The target is a Macro domain-containing protein from Gnathostomata.

Target sequence: DISSMNEKITYVKGDLFACPKTDSLAHCISEDCRMGAGIAVLFKKKFGGVQELLNQQKKSGEVAVLKRDGRYIYYLITKKRASHKPTYENLQKSLEAMKSHCLKNGVTDLSMPRQGNPGS

Starting nanobody (VHH) sequence: EVQLVESGGRLVRTGGSLRLSCAASGDIFRIDIVGWFRQAPGKEREVVAEIRIGSGGTWHADFVKGRFTISRDNAKNTVYLQMNSLKPEDTAVYYCGASAPISPMHLRFHWGQGTQVTVSS

In silico complex, binder last:
Amino acid sequence: DISSMNEKITYVKGDLFACPKTDSLAHCISEDCRMGAGIAVLFKKKFGGVQELLNQQKKSGEVAVLKRDGRYIYYLITKKRASHKPTYENLQKSLEAMKSHCLKNGVTDLSMPRQGNPGS
Amino acid sequence: EVQLVESGGRLVRTGGSLRLSCAASGDIFRIDIVGWFRQAPGKEREVVAEIRIGSGGTWHADFVKGRFTISRDNAKNTVYLQMNSLKPEDTAVYYCGASAPISPMHLRFHWGQGTQVTVSS
């Protein structure tokens, strides 16, 4: 579906580029840090660090963090495997962990460039 | 343009009580979480307690459980930290911090300047 792919790529690109370069960023991934689809592909290309994330051994409901370009990049761990669906509880827990890290570390602004719908 | 101002810190004796206030002003309708944090000289800042503005749900760190209580007064846009059974190790600068969604995809965080609490033996 070329139309759906173009829409998906355009939306992800616009969200990421629209974020101020000084904002910390967040997006959701699985415990295996596969980052094989959606906006996660762009985060992987832009910030790298897959092995660094794996080394943090974060579980669902937690957050993994990279420091890049003077800001933090947060990886909300919302599911065990890439093929699973996230749970609301794990998303909420991950977000709270992220917010606490932001507050502890003096982050002023955080952007969560999100993809639209599951039917991409 | 959210501003947070802490007050109420002072010198108290071990076993004493103190209430800290965090007054919020400006565009406060967006605040969703307010927390109290503390930092003693030479130590890392640590989370003391948090309150979710919408639900009223609270969380307290284990080292203050049973002694400190976070609460709020919506009419005054103020979050409190009631501190009982104070110990010398509670001596620190106490800060309030707030998370405020600006849009579904953007969070902003705000900080007060802090208020000093000193617990004497």

Nothing here has been tested in an assay: the structures and all effects on binding are a model's predictions.

The first candidate carries p.Ile33Tyr in the binder's CDR1, with residues numbered sequentially along each chain. In the starting design, which serves as the reference, Ile33 rests against target Lys99. Computed binding goes up sharply, and this candidate becomes the reference. Tyr33 keeps the contact with target Lys99 and also reaches target Glu96 and Leu103, while binder Ser99 now touches the same lysine. The broad ring probably suits this site because it can cover side chains from successive turns of a helix.

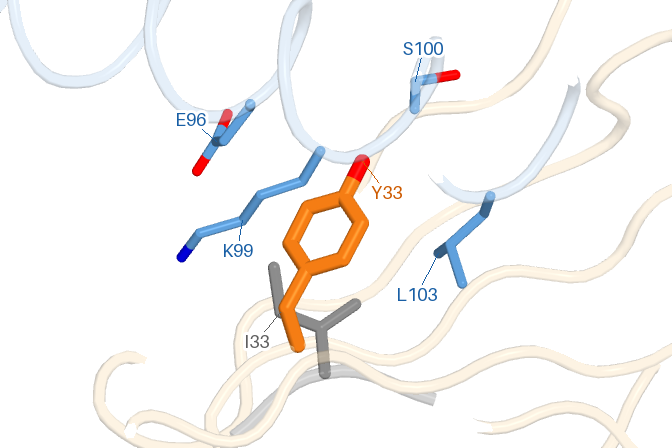
The p.Ile33Tyr edit, with the old side chain in gray, the new one in orange, and target Glu96, Lys99, Ser100 and Leu103 in blue. Only one of the repeated predictions is pictured each time, with dashes for its possible hydrogen bonds; a bond that most other predictions lack is treated as absent in the text.

Next, p.Tyr33Asn puts a small amide in place of the ring lying across target Glu96, Lys99 and Leu103. The candidate scores far below the reference, so Tyr33 stays. No reliable bound arrangement emerges. Asparagine offers less nonpolar surface than either tyrosine or isoleucine, and is probably too short to cover this stretch of helix.

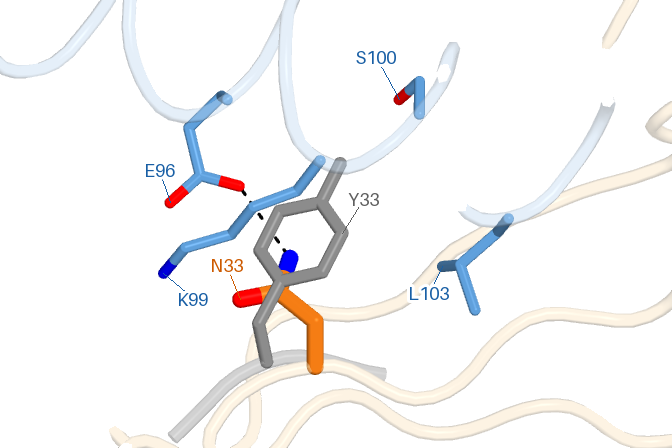
The p.Tyr33Asn edit beside target Glu96, Lys99, Ser100 and Leu103.

In CDR3, p.His106Glu replaces a histidine that lies against target Asp109 and hydrogen-bonds to it. The result is a much poorer predicted binder, and the histidine is retained. The candidate's position on the target is uncertain, but a likely cause is repulsion between the new carboxylate and that of the aspartate.

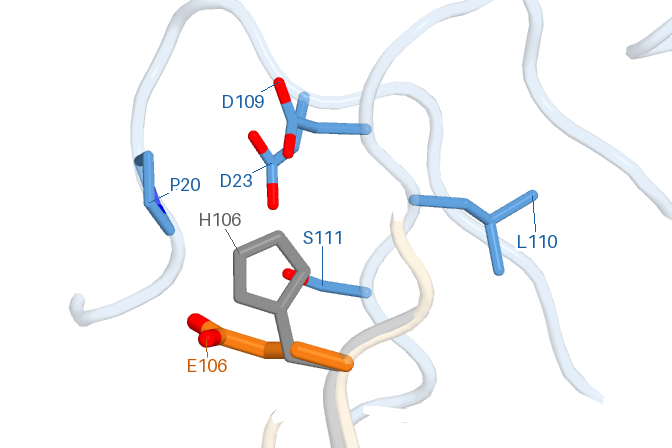
The p.His106Glu edit with target Asp23, Asp109, Leu110 and Ser111.

The edit p.Phe109His alters a CDR3 residue nestled among target Lys99, Cys102, Leu103, Val107 and Thr108, with a main-chain hydrogen bond to the last of these. It is predicted to be severely damaging and is not kept. The complex cannot be modelled with confidence. Although histidine is also aromatic, its smaller, more polar ring presumably makes a poor filling for this largely nonpolar hollow between helix and loop.

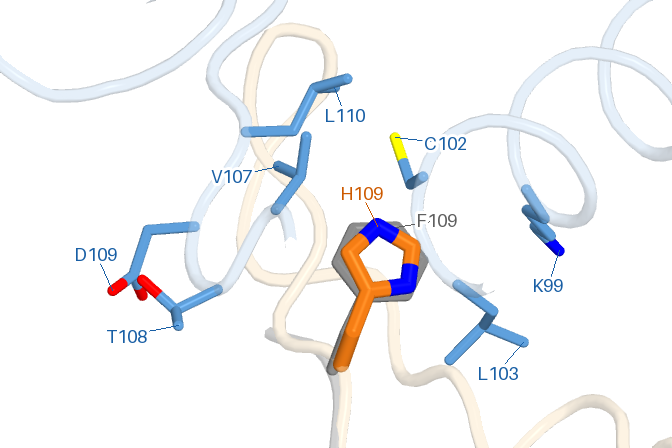
The p.Phe109His variant laid onto the reference pose, with target Lys99, Cys102, Leu103, Val107 and Thr108.

Back in CDR1, p.Asp32Trp exchanges an aspartate that forms a salt bridge with target Lys99 for a bulky, neutral ring. Computed binding drops steeply, and Asp32 remains. There is no dependable structure to inspect. Losing the charge that complements the lysine is a plausible reason, although this edit cannot separate that loss from the added bulk.

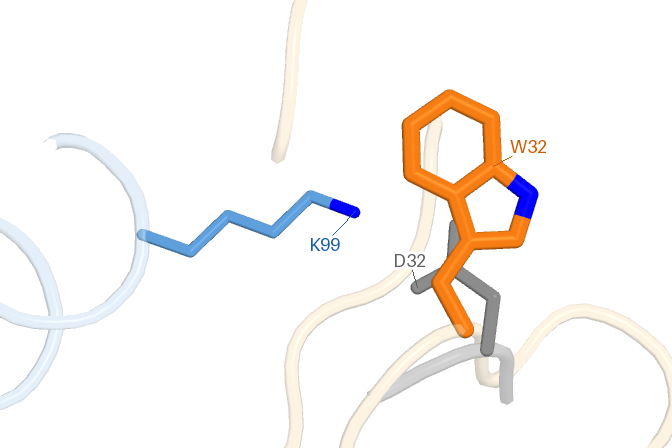
The p.Asp32Trp variant superimposed on the reference pose near target Lys99.

At the base of CDR3, p.Gly97Phe adds a large side chain where glycine only grazes target Leu103. This candidate ranks far lower than the reference and is set aside. Its placement on the target is unresolved. A lightly contacting glycine does not necessarily mark spare room: the ring may crowd the interface or disturb the way the loop leaves the framework.

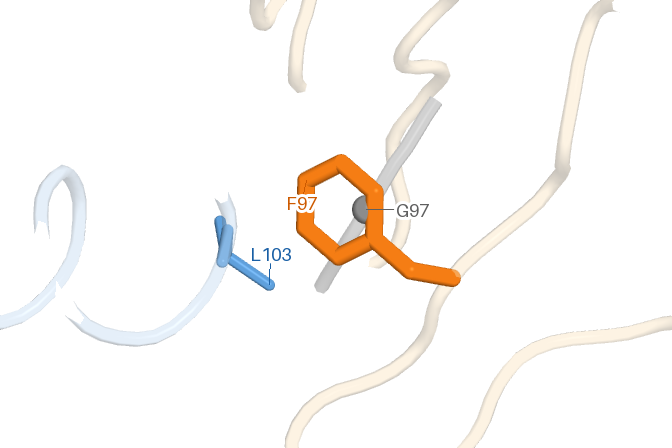
The p.Gly97Phe edit next to target Leu103.

Two residues along, p.Ser99Trp enlarges the binder serine that sits against target Lys99. Computed binding again falls a long way, leaving the reference unchanged. The model settles on no convincing complex. Binder Tyr33, Leu107 and Phe109 already gather around that lysine, so there may be too little space for an indole.

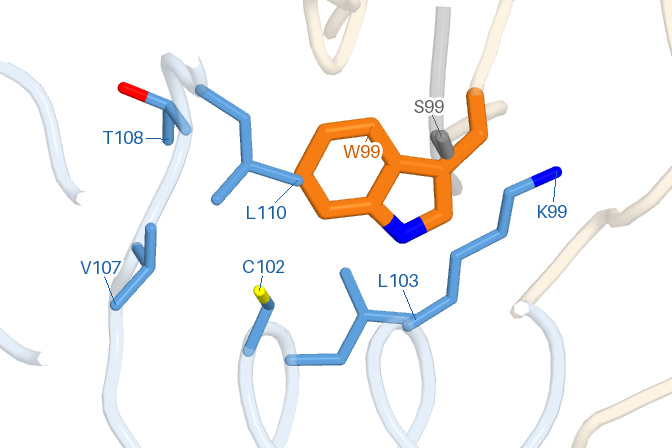
The p.Ser99Trp edit with target Lys99, Cys102, Leu103, Val107, Thr108 and Leu110.

With p.Arg108Tyr, a neutral aromatic residue replaces the CDR3 arginine that forms a salt bridge with target Asp109. The candidate scores far below the reference, and Arg108 is kept. Its contacts cannot be assigned reliably. Together with p.His106Glu, this result suggests that the binder needs to complement the negative charge on this target strand.

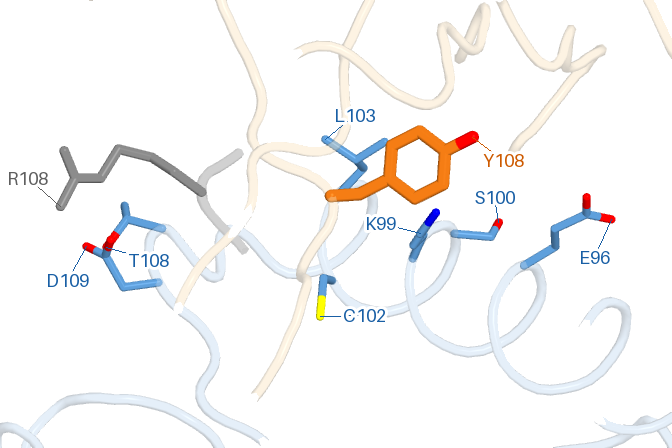
The p.Arg108Tyr variant laid onto the reference pose, with target residues including Lys99, Leu103, Thr108 and Asp109.

The edit p.Ser99Met puts a long, flexible side chain in place of the CDR3 serine touching target Lys99. It is predicted to be strongly damaging, so serine stays. As with tryptophan, no trustworthy bound structure results. Flexibility apparently does not make up for extra size at this position.

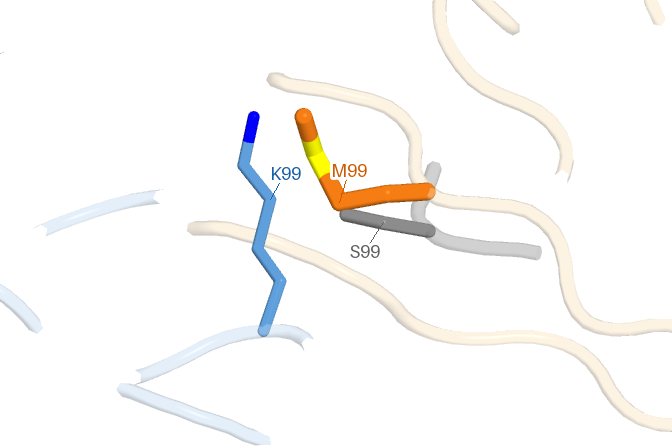
The p.Ser99Met edit beside target Lys99.

In CDR1, p.Ile28Thr changes a residue that makes no consistent contact with the target. This candidate is a better predicted binder and becomes the reference, now carrying Thr28 and Tyr33. Thr28 has no lasting target contact either, so the interface does not explain the gain. An indirect effect on the shape of the loop is possible.

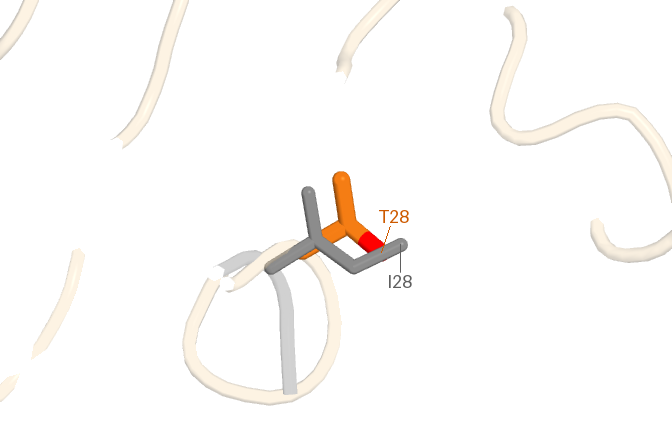
The p.Ile28Thr edit, with no target residue close enough to be drawn.

In CDR2, p.Arg52Tyr replaces an arginine that both lies against target Glu96 and forms a salt bridge with it. Computed binding goes down, and the edit is dropped. Tyr52 still leans on the glutamate, but the salt bridge is gone and no hydrogen bond takes its place. Simple contact with a ring is probably inadequate compensation for a carboxylate that has lost its polar partner.

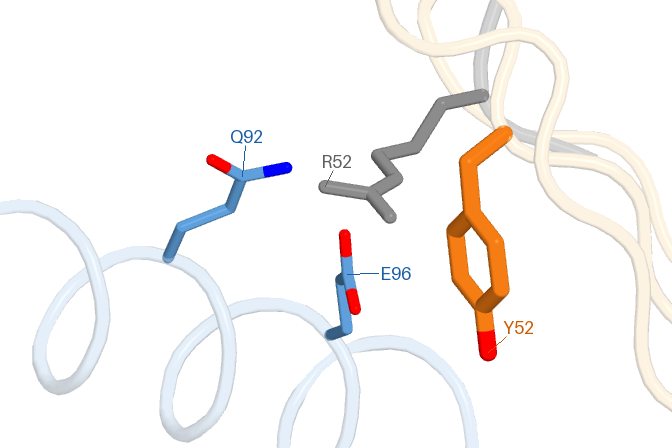
The p.Arg52Tyr edit with target Gln92 and Glu96.

The edit p.Arg52Asn swaps the same arginine, paired with target Glu96, for a short, neutral amide. The candidate ranks higher and becomes the reference, adding Asn52 to Thr28 and Tyr33. Asn52 hydrogen-bonds to target Glu96, and binder Glu50 gains close contact with target Ser100. A positive charge therefore seems unnecessary here. A compact hydrogen-bond donor may satisfy the glutamate while letting CDR2 settle more snugly against the helix.

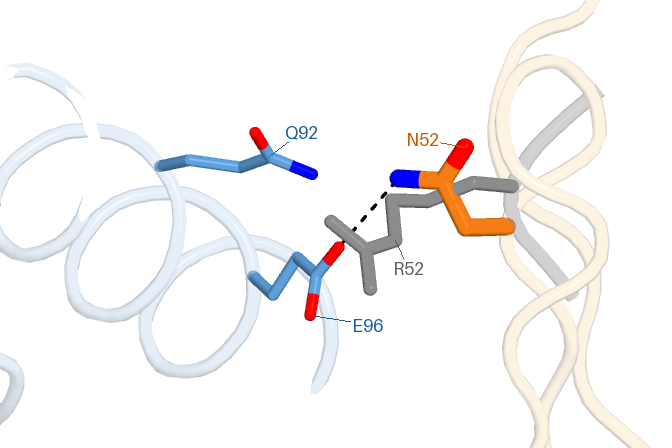
The p.Arg52Asn edit with target Gln92 and Glu96.

On this updated reference, p.Ser99Met again replaces the binder serine that contacts target Lys99. The candidate scores far lower and is not carried forward. This time the contacts can be read. Met99 touches the lysine and binder Arg108 gains packing against target Asp109, but binder Leu107 and Phe109 both lose contact with target Lys99. Binder Trp111 also loses its hydrogen bond to the backbone of target Leu103. Methionine appears to reach the lysine at its neighbors' expense, which fits the results of both earlier enlargements of this serine.

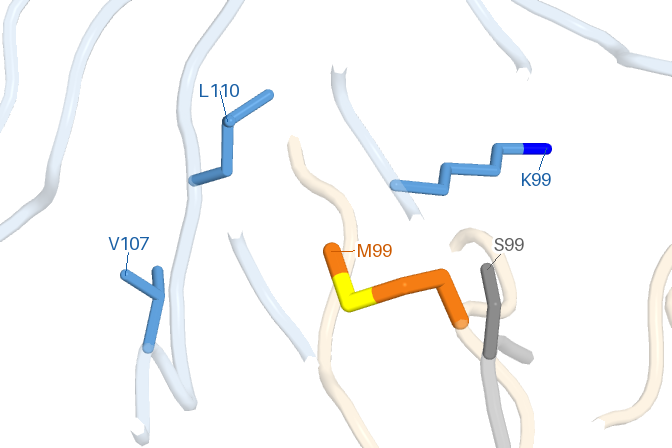
The p.Ser99Met edit with target Lys99, Val107 and Leu110.

The edit p.Leu107Met changes a CDR3 leucine that touches target Lys99 and Leu110 and shares a backbone hydrogen bond with the latter. It is predicted to be tolerated, with essentially no change in ranking, and the reference keeps leucine. Met107 preserves these interactions and also reaches target Met98. Either hydrophobic side chain seems to fit, and an added contact need not raise computed binding.

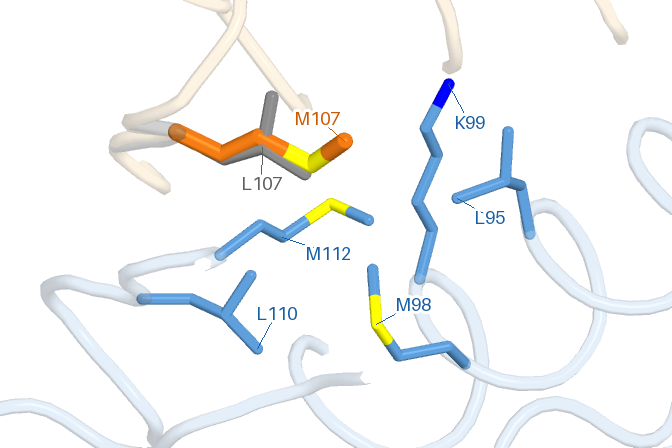
The p.Leu107Met edit among target Leu95, Met98, Lys99, Leu110 and Met112.

At the end of CDR3, p.His110Asn replaces a histidine that just brushes target Leu103. The candidate scores about level with the reference, which retains His110. Asn110 makes the same marginal contact, suggesting that neither side chain contributes much to the interface.

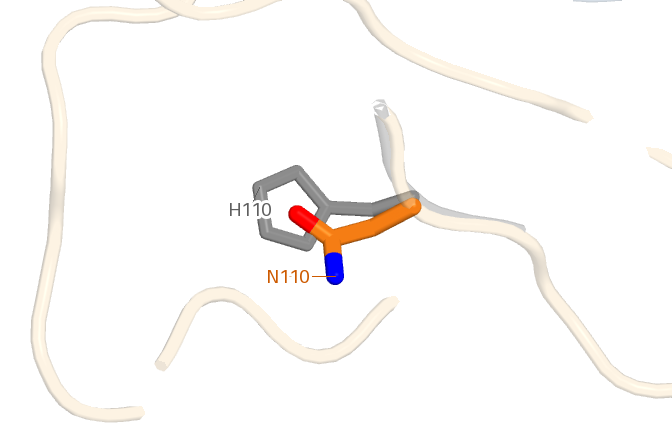
The p.His110Asn edit, with no target residue near enough to appear.

With p.Leu107Lys, a charged side chain replaces the binder leucine that lies against target Lys99 and Leu110. Computed binding goes down markedly, and Leu107 stays. The candidate has no well-defined placement on the target. Since the similarly flexible methionine is tolerated, charge is the likelier problem: the amino group would enter a hydrophobic site close to the target's own Lys99.

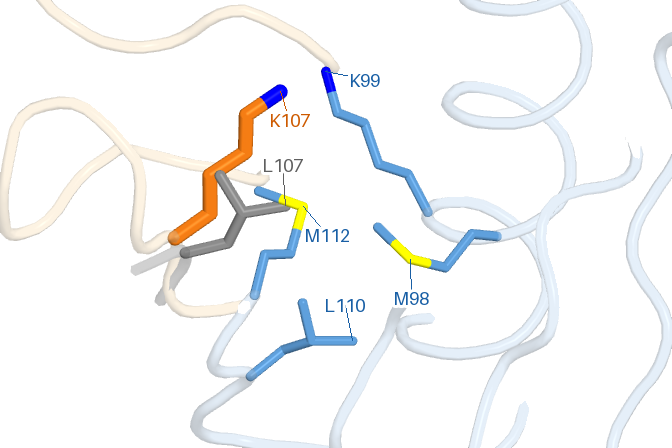
The p.Leu107Lys variant superimposed on the reference pose, with target Met98, Lys99, Leu110 and Met112.

In CDR2, p.Asn52Thr substitutes a hydroxyl-bearing side chain for the amide that hydrogen-bonds to target Glu96. Computed binding is about unchanged, so the reference keeps Asn52. Thr52 also hydrogen-bonds to the glutamate, and binder Tyr33 regains a contact with target Leu103 that the current reference lacks. The result supports the inference that position 52 is best served by a small polar residue.

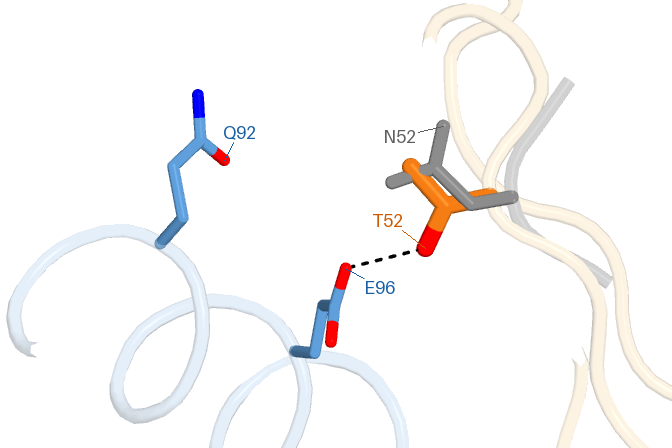
The p.Asn52Thr edit with target Gln92 and Glu96.

The best design of the series combines p.Ile28Thr, p.Ile33Tyr and p.Arg52Asn. It ranks far above the starting nanobody, and its interface is predicted with confidence.

Final sequence: EVQLVESGGRLVRTGGSLRLSCAASGDTFRIDYVGWFRQAPGKEREVVAEINIGSGGTWHADFVKGRFTISRDNAKNTVYLQMNSLKPEDTAVYYCGASAPISPMHLRFHWGQGTQVTVSS

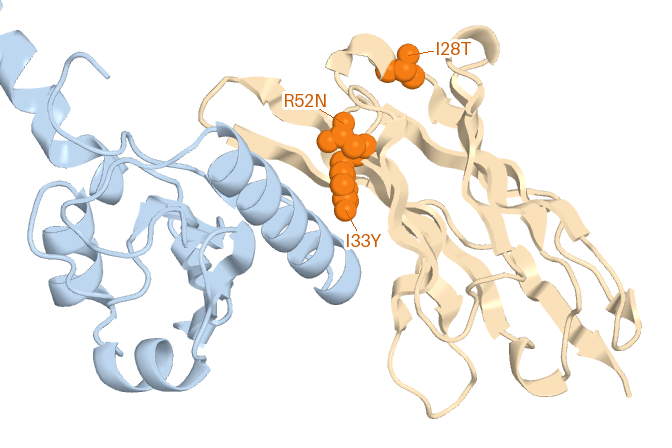
The whole final complex, with the target in pale blue, the binder in pale orange, and the changed side chains Thr28, Tyr33 and Asn52 as orange spheres.

The predictions favor a binder that covers the target helix from Glu96 to Lys104 and pairs with the nearby target segment from Thr108 to Met112. Around target Lys99, they favor an acidic residue at binder position 32, a broad ring such as tyrosine at 33, and a small side chain at 99. Target Glu96 is best met by a short hydrogen-bond donor, asparagine or threonine, at binder position 52. Binder Glu50 engages target Ser100, and framework residues Phe37, Val47 and Trp111 together cover target Leu103 and Lys104, although no edit tests these positions.

In CDR3, binder residues 105, 107 and 109 supply the backbone hydrogen bonds. The favored side chains are leucine or methionine at 107 and phenylalanine at 109, with His106 and Arg108 facing target Asp109. Away from the interface, threonine is preferred to isoleucine at binder position 28, for reasons the contacts do not reveal.

The predictions argue against bulk at binder positions 97 and 99, a small amide at 33, tyrosine at 52, a negative charge at 106, a positive charge at 107, a polar ring at 109, and aromatic replacements for the salt-bridging residues at 32 and 108.